# Reading an antibody interface on a bacterial response regulator

Our target is a bacterial response regulator transcription factor, possibly just one domain of it. Our binder is an antibody Fv with a heavy chain (HC) and a light chain (LC), each numbered sequentially. Every structure and binding effect here is inferred by computation, not observed.

Target: MRGTSRSWRPPPFPEEALTEKEHRVLDLLAQGMTNKQIGAAVFLAEGTVKNYVSRIMEKLHAHTRTELALRAARRR

Starting design: VH: QVQLVQSGAEVKKPGASVKVSCKASGYTFTFHLINWVRQAPGQGLEWMGWISPSDGDTNYAQKVQGRVTMTADTSTSTAYMDLRSLRSDDTAVYYCARLDEVDNGSDDEGGVVWGQGTTVTVSS VL: DIVMTQTPLSLSVTPGQPASISCKSSQSLLYKYGKHLLYWYLQKPGQPPQLLIYEVSKRYSGVPDRFSGSGSGTDFTLKISRVEAEDVGIYYCFQTYSPPPTFGQGTKVEIK

Here is the predicted structure of the unmutated complex.
């Protein structure tokens, strides 16, 4: 008897699809920084960082900031 | 094109105040911090602080804390730096700048941009 | 505050000859994965500063390849392989690793 087919696989993790700025934002987020603290570190307004976080969550298929932080930790 | 255009030169007496303007164009003003950097004659560059135009949040260098106020008017896309209780050692060229962290991906709204500078002379 | 120390403070160079400027930080600028938050600026006479190098060694858009940066940790170097008349000015290293962001004292480069 054979197990379940492997013909469908989820797409590869999209770390290669993140821009360098998105990686920087994700790394700071994984360190526990708020959007305001991230903005201060990279010289962007908090709302701009919020837009980056939303875009990263969309690219990584994360639904919460906590899930996003876990994915960032796994990539280390 | 992304541009920061500053107000003209000022001559002030000790104890007065000066307010330098910095008008932004070619990008979304509320998305980026505006930094202020000064340079005394024959001296190096000194960071003074930044303002976030979207919410008015600021961060000031300790040397000028208590004497500086940075503001922004989003309706005119203009940042301001007000320095009070002027002393002769405040004589400098004052720059506004976007100092967005640079990377290869470029966000595109121009990255690093400097104003042309405003000379402030404080003398008796 | 992170202190950025440049040497030399002044440099006279014959046109076409190399120049080298050192910048030392009072603490490591290493963020992660080999990334250092270290910049080099040139301020030509009468002009605002212009960015030359970011992340130690990456040339900003439009910067000629005679400019190169190197270093790690606390020790960084800017090199100009062949100095030209348009390279005259004051060079600054600049860090954004830890607030407040700070500049080196500057190195004035002149043509002999």
């Amino acid at each position: 008897m054979r197990g379940t087919s492997r013909s469908w696989r989820p797409p590869p993790f999209p770390e290669e699809a993140l821009t360098e700025k998105e990686h920087r934002v994700l790394d700071l987020l994984a360190q526990g920084m708020t959007n305001k603290q991230i903005g201060a570190a990279v010289f962007l307004a908090e709302g701009t960082v919020k837009n980056y976080v939303s875009r990263i969550m969309e690219k990584l298929h994360a639904h919460t900031r906590t899930e996003l932080a876990l994915r960032a930790a796994r990539r280390r | 094109q992304v541009q920061l255009v500053q107000s003209g030169a000022e001559v002030k007496k000790p104890g007065a105040s000066v307010k330098v303007s910095c008008k932004a164009s070619g990008y979304t003003f509320t998305f980026h911090l505006i930094n202020w950097v000064r340079q005394a004659p024959g001296q190096g560059l000194e960071w003074m602080g930044w303002i976030s135009p979207s919410d008015g949040d600021t961060n000031y260098a300790q040397k000028v804390q208590g004497r500086v106020t940075m503001t922004a008017d989003t309706s005119t896309s203009t940042a301001y730096m007000d320095l009070r209780s002027l002393r002769s050692d405040d004589t400098a060229v004052y720059y506004c700048a976007r100092l967005d962290e640079v990377d290869n991906g470029s966000d595109d709204e121009g990255g690093v941009v400097w104003g042309q500078g405003t000379t402030v002379t404080v003398s008796s | 505050d992170i202190v950025m120390t440049q040497t030399p403070l002044s440099l006279s160079v014959t046109p076409g000859q190399p120049a080298s400027i050192s910048c030392k930080s009072s603490q490591s600028l290493l963020y992660k994965y080999g990334k250092h938050l270290l910049y080099w600026y040139l301020q030509k006479p009468g002009q605002p500063p212009q960015l030359l190098i970011y992340e130690v060694s990456k040339r900003y858009s439009g910067v000629p390849d005679r400019f190169s940066g190197s270093g790690s940790g606390t020790d960084f170097t800017l090199k100009i392989s062949r100095v030209e008349a348009e390279d005259v000015g004051i060079y600054y290293c600049f860090q954004t690793y830890s607030p407040p962001p700070t500049f080196g004292q500057g190195t004035k480069v002149e043509i002999k």

The starting design sits over a short target loop, F43, L44 and A45, and the helices beside it. HC L33, N35 and W50 and LC T96 and P101 gather around target F43. HC F31 and E101 hydrogen-bond to the backbone of target A45 and V42, respectively. Around this center lie salt bridges, including HC D57 to target K36 and HC E101 to target R24.

Each round tests a substitution against the reference, meaning the best design so far.

## The target loop and its surroundings

Round 1 is HC S54->Q, in CDR-H2, where the serine only grazes target A45. A quick check: gain, loss, or wash?

Prediction: a gain. The glutamine packs against A45 and hydrogen-bonds to the backbone of target G47. Its length probably brings a polar group within reach of backbone that serine cannot touch. Elsewhere, LC Y31 gains a hydrogen bond to target D27, and LC Y33 settles against target R76. This design becomes the reference.

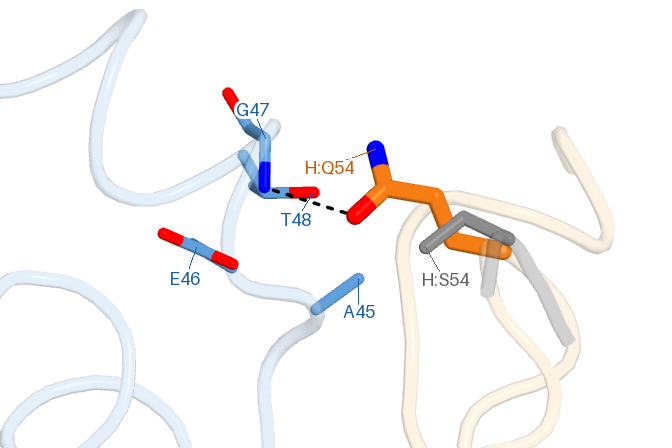
HC S54->Q near target A45, E46, G47 and T48, with the old side chain in gray, the new one in orange and target residues in blue. In every panel, a dashed line is a polar contact in that particular model; a bond that most other predictions lack is treated as absent in the text.

Round 2 is HC D100->Y, in CDR-H3. The aspartate lightly brushes target V42, F43 and L44. Can you tell whether tyrosine improves or worsens binding?

Prediction: it worsens it. The ring packs on target K21, V42 and L44, but the pose shifts. HC W50 leaves target A40, HC D55 loses a salt bridge to target K36, and HC E101 loses its backbone hydrogen bond to K21. The bulk seems to win local contact at its neighbors' expense, so we keep the aspartate.

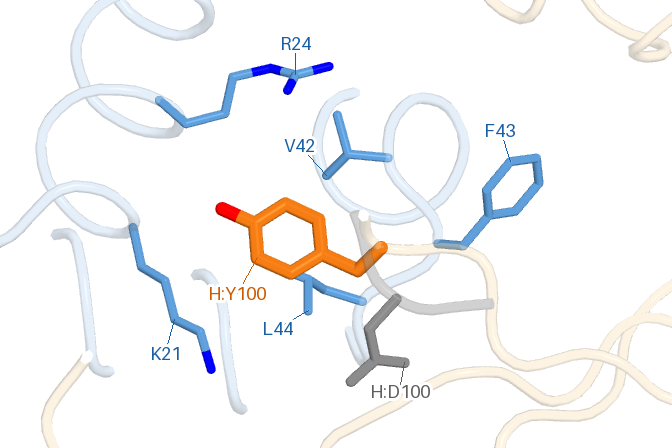
HC D100->Y with target K21, R24, V42, F43 and L44.

Round 3 is LC Y33->M, in CDR-L1. The tyrosine rests on R76, the target's terminal residue. Would we regret ordering this one?

Prediction: not really; binding is about the same. Methionine finds no stable partner, and nearby LC Y31 loses touch with target L28 and Q31. These outlying contacts apparently count for little. The reference stays.

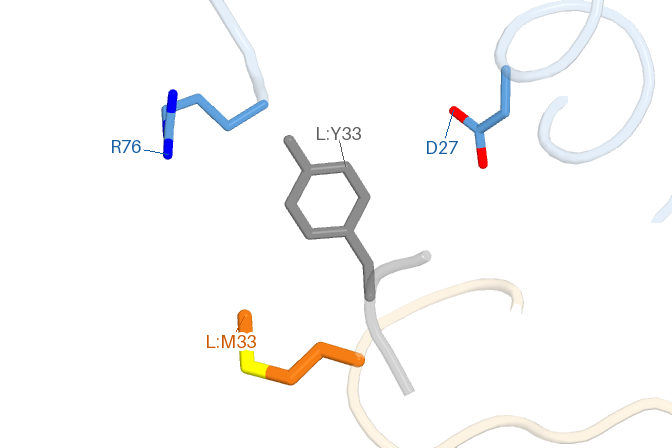
LC Y33->M with target D27 and R76.

Round 4 is HC L33->W, in CDR-H1. The leucine packs on target F43 and L44, and its backbone hydrogen-bonds to that of F43. Is tryptophan harmful or helpful to the complex?

Prediction: very harmful. The variant cannot be placed on the target with confidence, so we have no new contacts to read. Plausibly, the large, rigid ring cannot fit a space that suits leucine. The leucine stays.

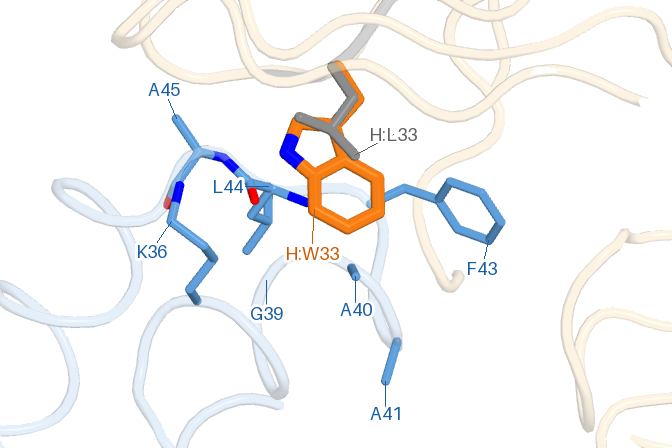
HC L33->W, laid onto the reference pose, with target residues including A40, F43, L44 and A45.

Round 5 is LC P101->Y, in CDR-L3, where the proline packs on target F43. Is binding diminished in this variant?

Prediction: yes, greatly. The tyrosine hydrogen-bonds to the backbone of target A40, but the pose moves, and neither this position nor HC W50 still packs on F43. The compact proline likely forms a wall of the F43 pocket and may also hold its own loop in shape. We keep it.

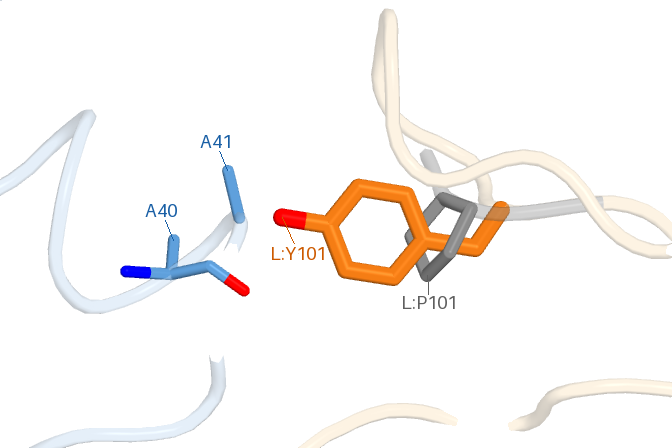
LC P101->Y near target A40 and A41, with the old binder laid onto the new pose.

## CDR-L1 and the target's helical flank

Round 6 is LC Y33->F, which removes the hydroxyl from the tyrosine lying against target R76. Gain, loss, or wash?

Prediction: a wash. Like methionine, phenylalanine makes no lasting contact with the target. Both results suggest that packing on R76 is dispensable, and the reference is unchanged.

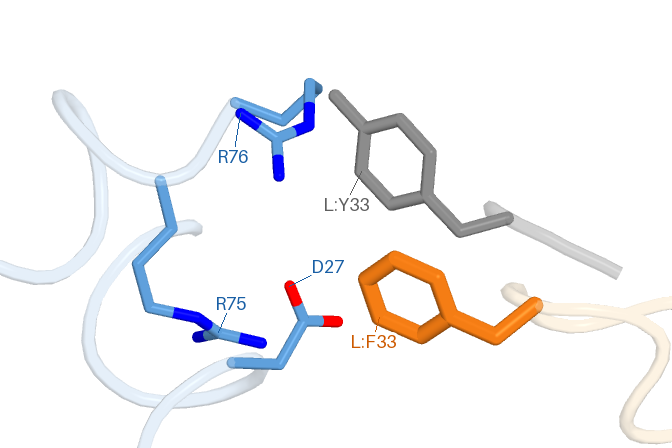
LC Y33->F with target D27, R75 and R76.

Round 7 is LC L37->S, also in CDR-L1. The leucine makes only glancing contact with target R24. Does serine improve or worsen binding?

Prediction: it worsens it sharply. Serine gains a hydrogen bond to R24, while LC Y31 loses its bond to target D27 and HC D103 stops packing on target E20. These changes hardly explain so large a loss. Perhaps the leucine's bulk supports the surrounding binder loops. We retain it.

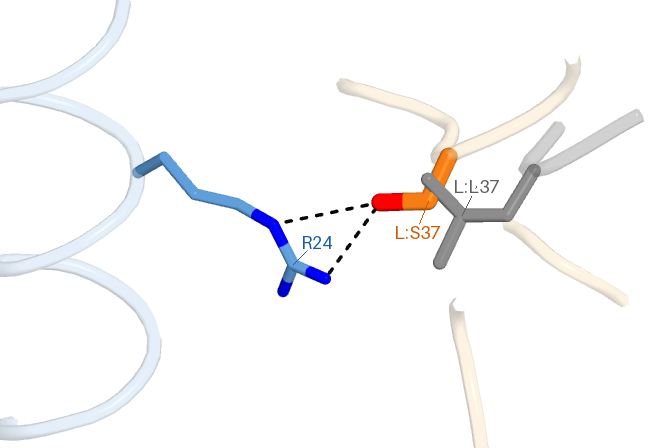
LC L37->S beside target R24.

## The heavy-chain loops and the flanking charges

Round 8 is HC S52->I, in CDR-H2. This serine just skims target A45. Would we regret ordering the isoleucine?

Prediction: probably, since binding gets much worse. Isoleucine packs on A45 and HC D57 gains packing on target K36, while LC Y31 loses a hydrogen bond to target R24. The contacts leave the size of the loss unexplained, though a branched, nonpolar side chain may strain a turn suited to serine. The serine stays.

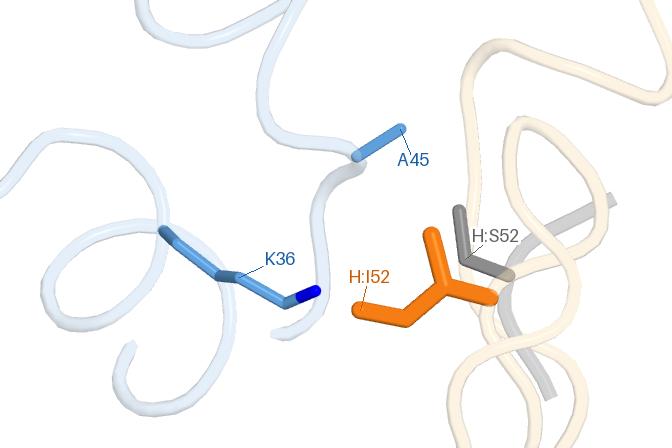
HC S52->I with target K36 and A45.

Round 9 is HC D100->M, putting a flexible side chain where aspartate lightly meets target V42, F43 and L44. Harmful or helpful?

Prediction: harmful. Methionine packs on target K21, and again the pose shifts. HC W50 comes off F43, HC D55 loses its bridge to target K36, and HC E101 loses its backbone pairing with V42. Tyrosine and methionine are both larger than aspartate and both uncharged, so size, charge or both could be responsible. We leave the aspartate in place.

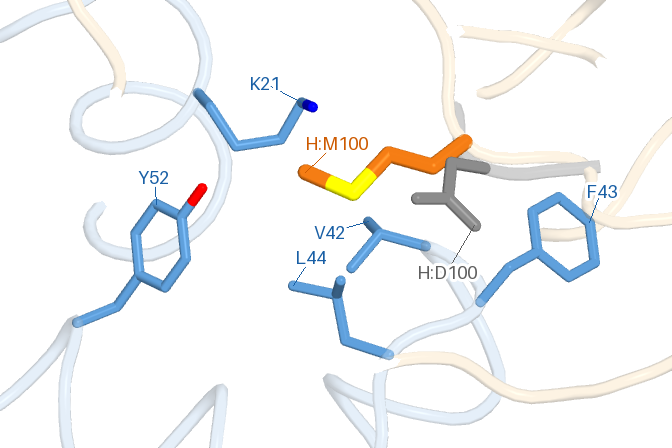
HC D100->M with target K21, V42, F43, L44 and Y52.

Round 10 is HC D57->I, in CDR-H2, where the aspartate forms a salt bridge with target K36. Is binding diminished?

Prediction: no, it is essentially undiminished. Isoleucine packs on K36, the bridges to that lysine from HC D57 and D55 disappear, and HC N104 gains a hydrogen bond to target E20. Salt bridges exposed to water often contribute little, and packing along the lysine's hydrocarbon stem may compensate. The reference holds.

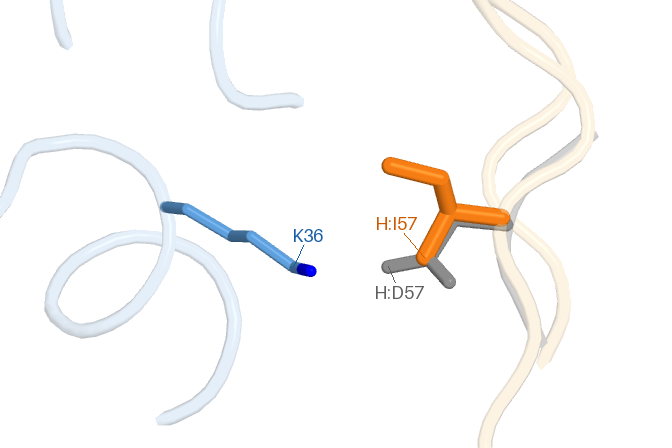
HC D57->I beside target K36.

Round 11 is HC D103->N, in CDR-H3. The aspartate packs on target E20 and K21 and hydrogen-bonds to the K21 backbone, with its negative charge near that of E20. Gain, loss, or wash?

Prediction: a gain. Asparagine preserves the packing and hydrogen-bonds to K21. LC K35 now forms a salt bridge with E20, although LC Y31 loses its hydrogen bonds to target R24 and D27. The likely benefit is relief of repulsion with almost no change in shape. This becomes the reference, carrying HC Q54 and N103.

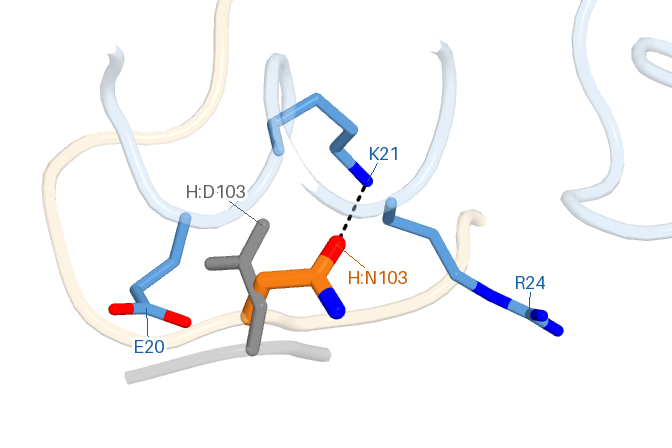
HC D103->N with target E20, K21 and R24.

## Around target F43, R24 and K36

Round 12 is HC N35->F, in CDR-H1, where the asparagine packs on target F43. Can you tell whether a ring here improves or worsens binding?

Prediction: it worsens it greatly. The phenylalanine also touches F43, but the pose shifts. HC W50 loses F43, and HC E101 loses its packing on target R24 and its backbone bond to target K21. Aromatic rings pair well when there is room, and this pocket appears to have none to spare. We keep the asparagine.

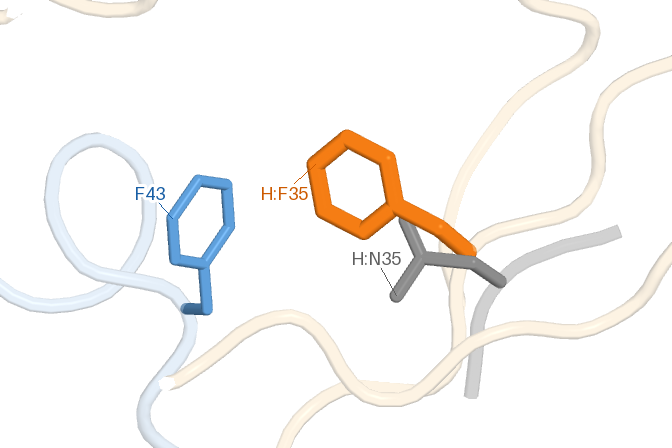
HC N35->F beside target F43.

Round 13 is LC L37->A, shortening the leucine that grazes target R24 while keeping it nonpolar. Would we regret ordering it?

Prediction: probably; binding is far weaker. Alanine has no persistent target contact, and the bridge from LC K35 to target E20 is lost. Since serine and alanine both fare badly, missing bulk is a likelier cause than added polarity, though direct contacts reveal little. The leucine remains.

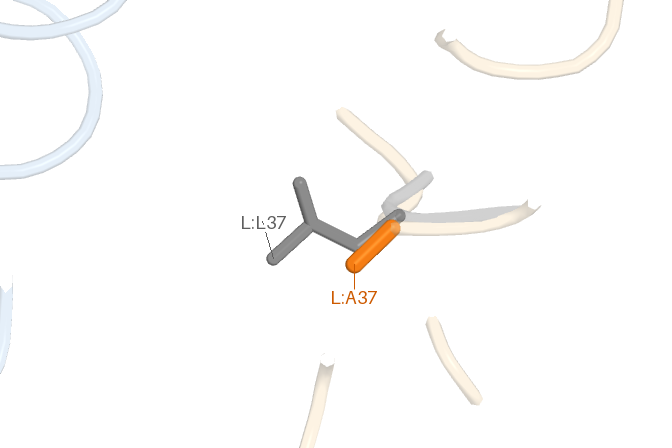
LC L37->A, with the old binder laid onto the new pose and no target residue close enough to draw.

Round 14 is HC L33->Q, replacing the leucine that packs on target F43 and L44 with a polar residue of similar size. Harmful or helpful?

Prediction: very harmful. Glutamine hydrogen-bonds to the backbone of target F43 and A45 and still touches L44, but it no longer packs on F43. The pose shifts, and HC E101 loses its backbone bonds to target K21 and V42. Together with the tryptophan result, this suggests the site needs both leucine's size and its nonpolar surface. We keep the leucine.

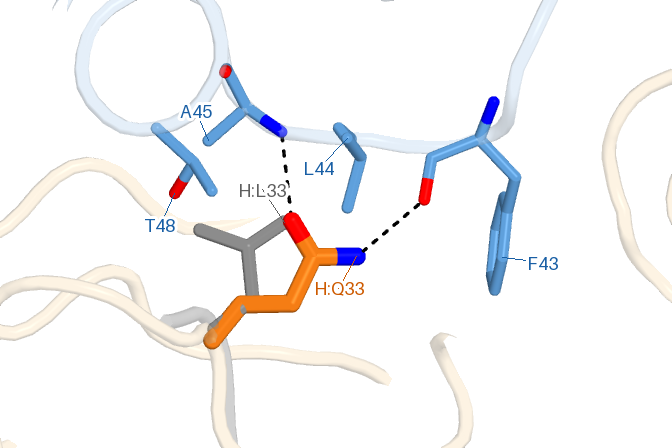
HC L33->Q with target F43, L44, A45 and T48, the old binder laid onto the new pose.

Round 15 is HC D57->E, lengthening the acid that pairs with target K36. Is binding diminished here?

Prediction: no, it is about the same. Glutamate keeps the salt bridge and adds packing on K36. With aspartate, glutamate and isoleucine faring alike, this position seems permissive. The reference stands.

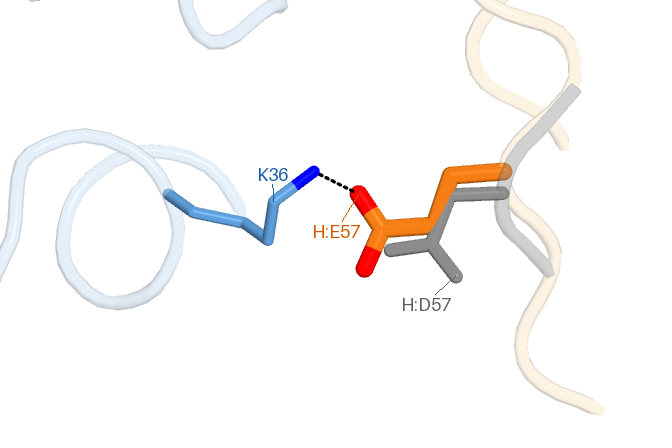
HC D57->E beside target K36.

## What this target wants

The best design overall comes from round 11 and carries HC S54->Q and HC D103->N. Its interface is modelled with confidence, and it is predicted to bind better than the start.

Final design: VH: QVQLVQSGAEVKKPGASVKVSCKASGYTFTFHLINWVRQAPGQGLEWMGWISPQDGDTNYAQKVQGRVTMTADTSTSTAYMDLRSLRSDDTAVYYCARLDEVNNGSDDEGGVVWGQGTTVTVSS VL: DIVMTQTPLSLSVTPGQPASISCKSSQSLLYKYGKHLLYWYLQKPGQPPQLLIYEVSKRYSGVPDRFSGSGSGTDFTLKISRVEAEDVGIYYCFQTYSPPPTFGQGTKVEIK

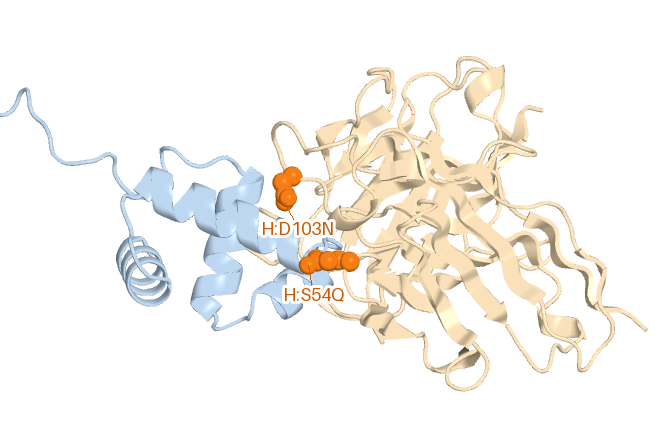
The final complex, with the target in pale blue, the binder in pale orange and side chains that differ from the start as orange spheres.

The predictions favor a snug pocket around target F43, with a medium-sized nonpolar leucine at HC 33, a small asparagine at HC 35 and a compact proline at LC 101. HC W50 and LC T96 complete the pocket, while HC F31 and E101 bond to the target backbone and E101 also pairs with R24. Those four residues are untested, so their importance is inferred from contacts alone.

Toward the edges, the predictions favor a long polar side chain at HC 54 that reaches the backbone near target G47, and a neutral amide at HC 103 beside target E20. LC 33 and HC 57 tolerate the alternatives tried. Light contact is no guarantee of freedom, however: serine at HC 52, aspartate at HC 100 and leucine at LC 37 are all preferred to their tested replacements.

The changes to avoid, on these predictions, are adding bulk around target F43, making HC 33 polar, placing larger hydrophobic residues at HC 52 or 100, shrinking LC 37, and restoring the negative charge at HC 103 next to target E20.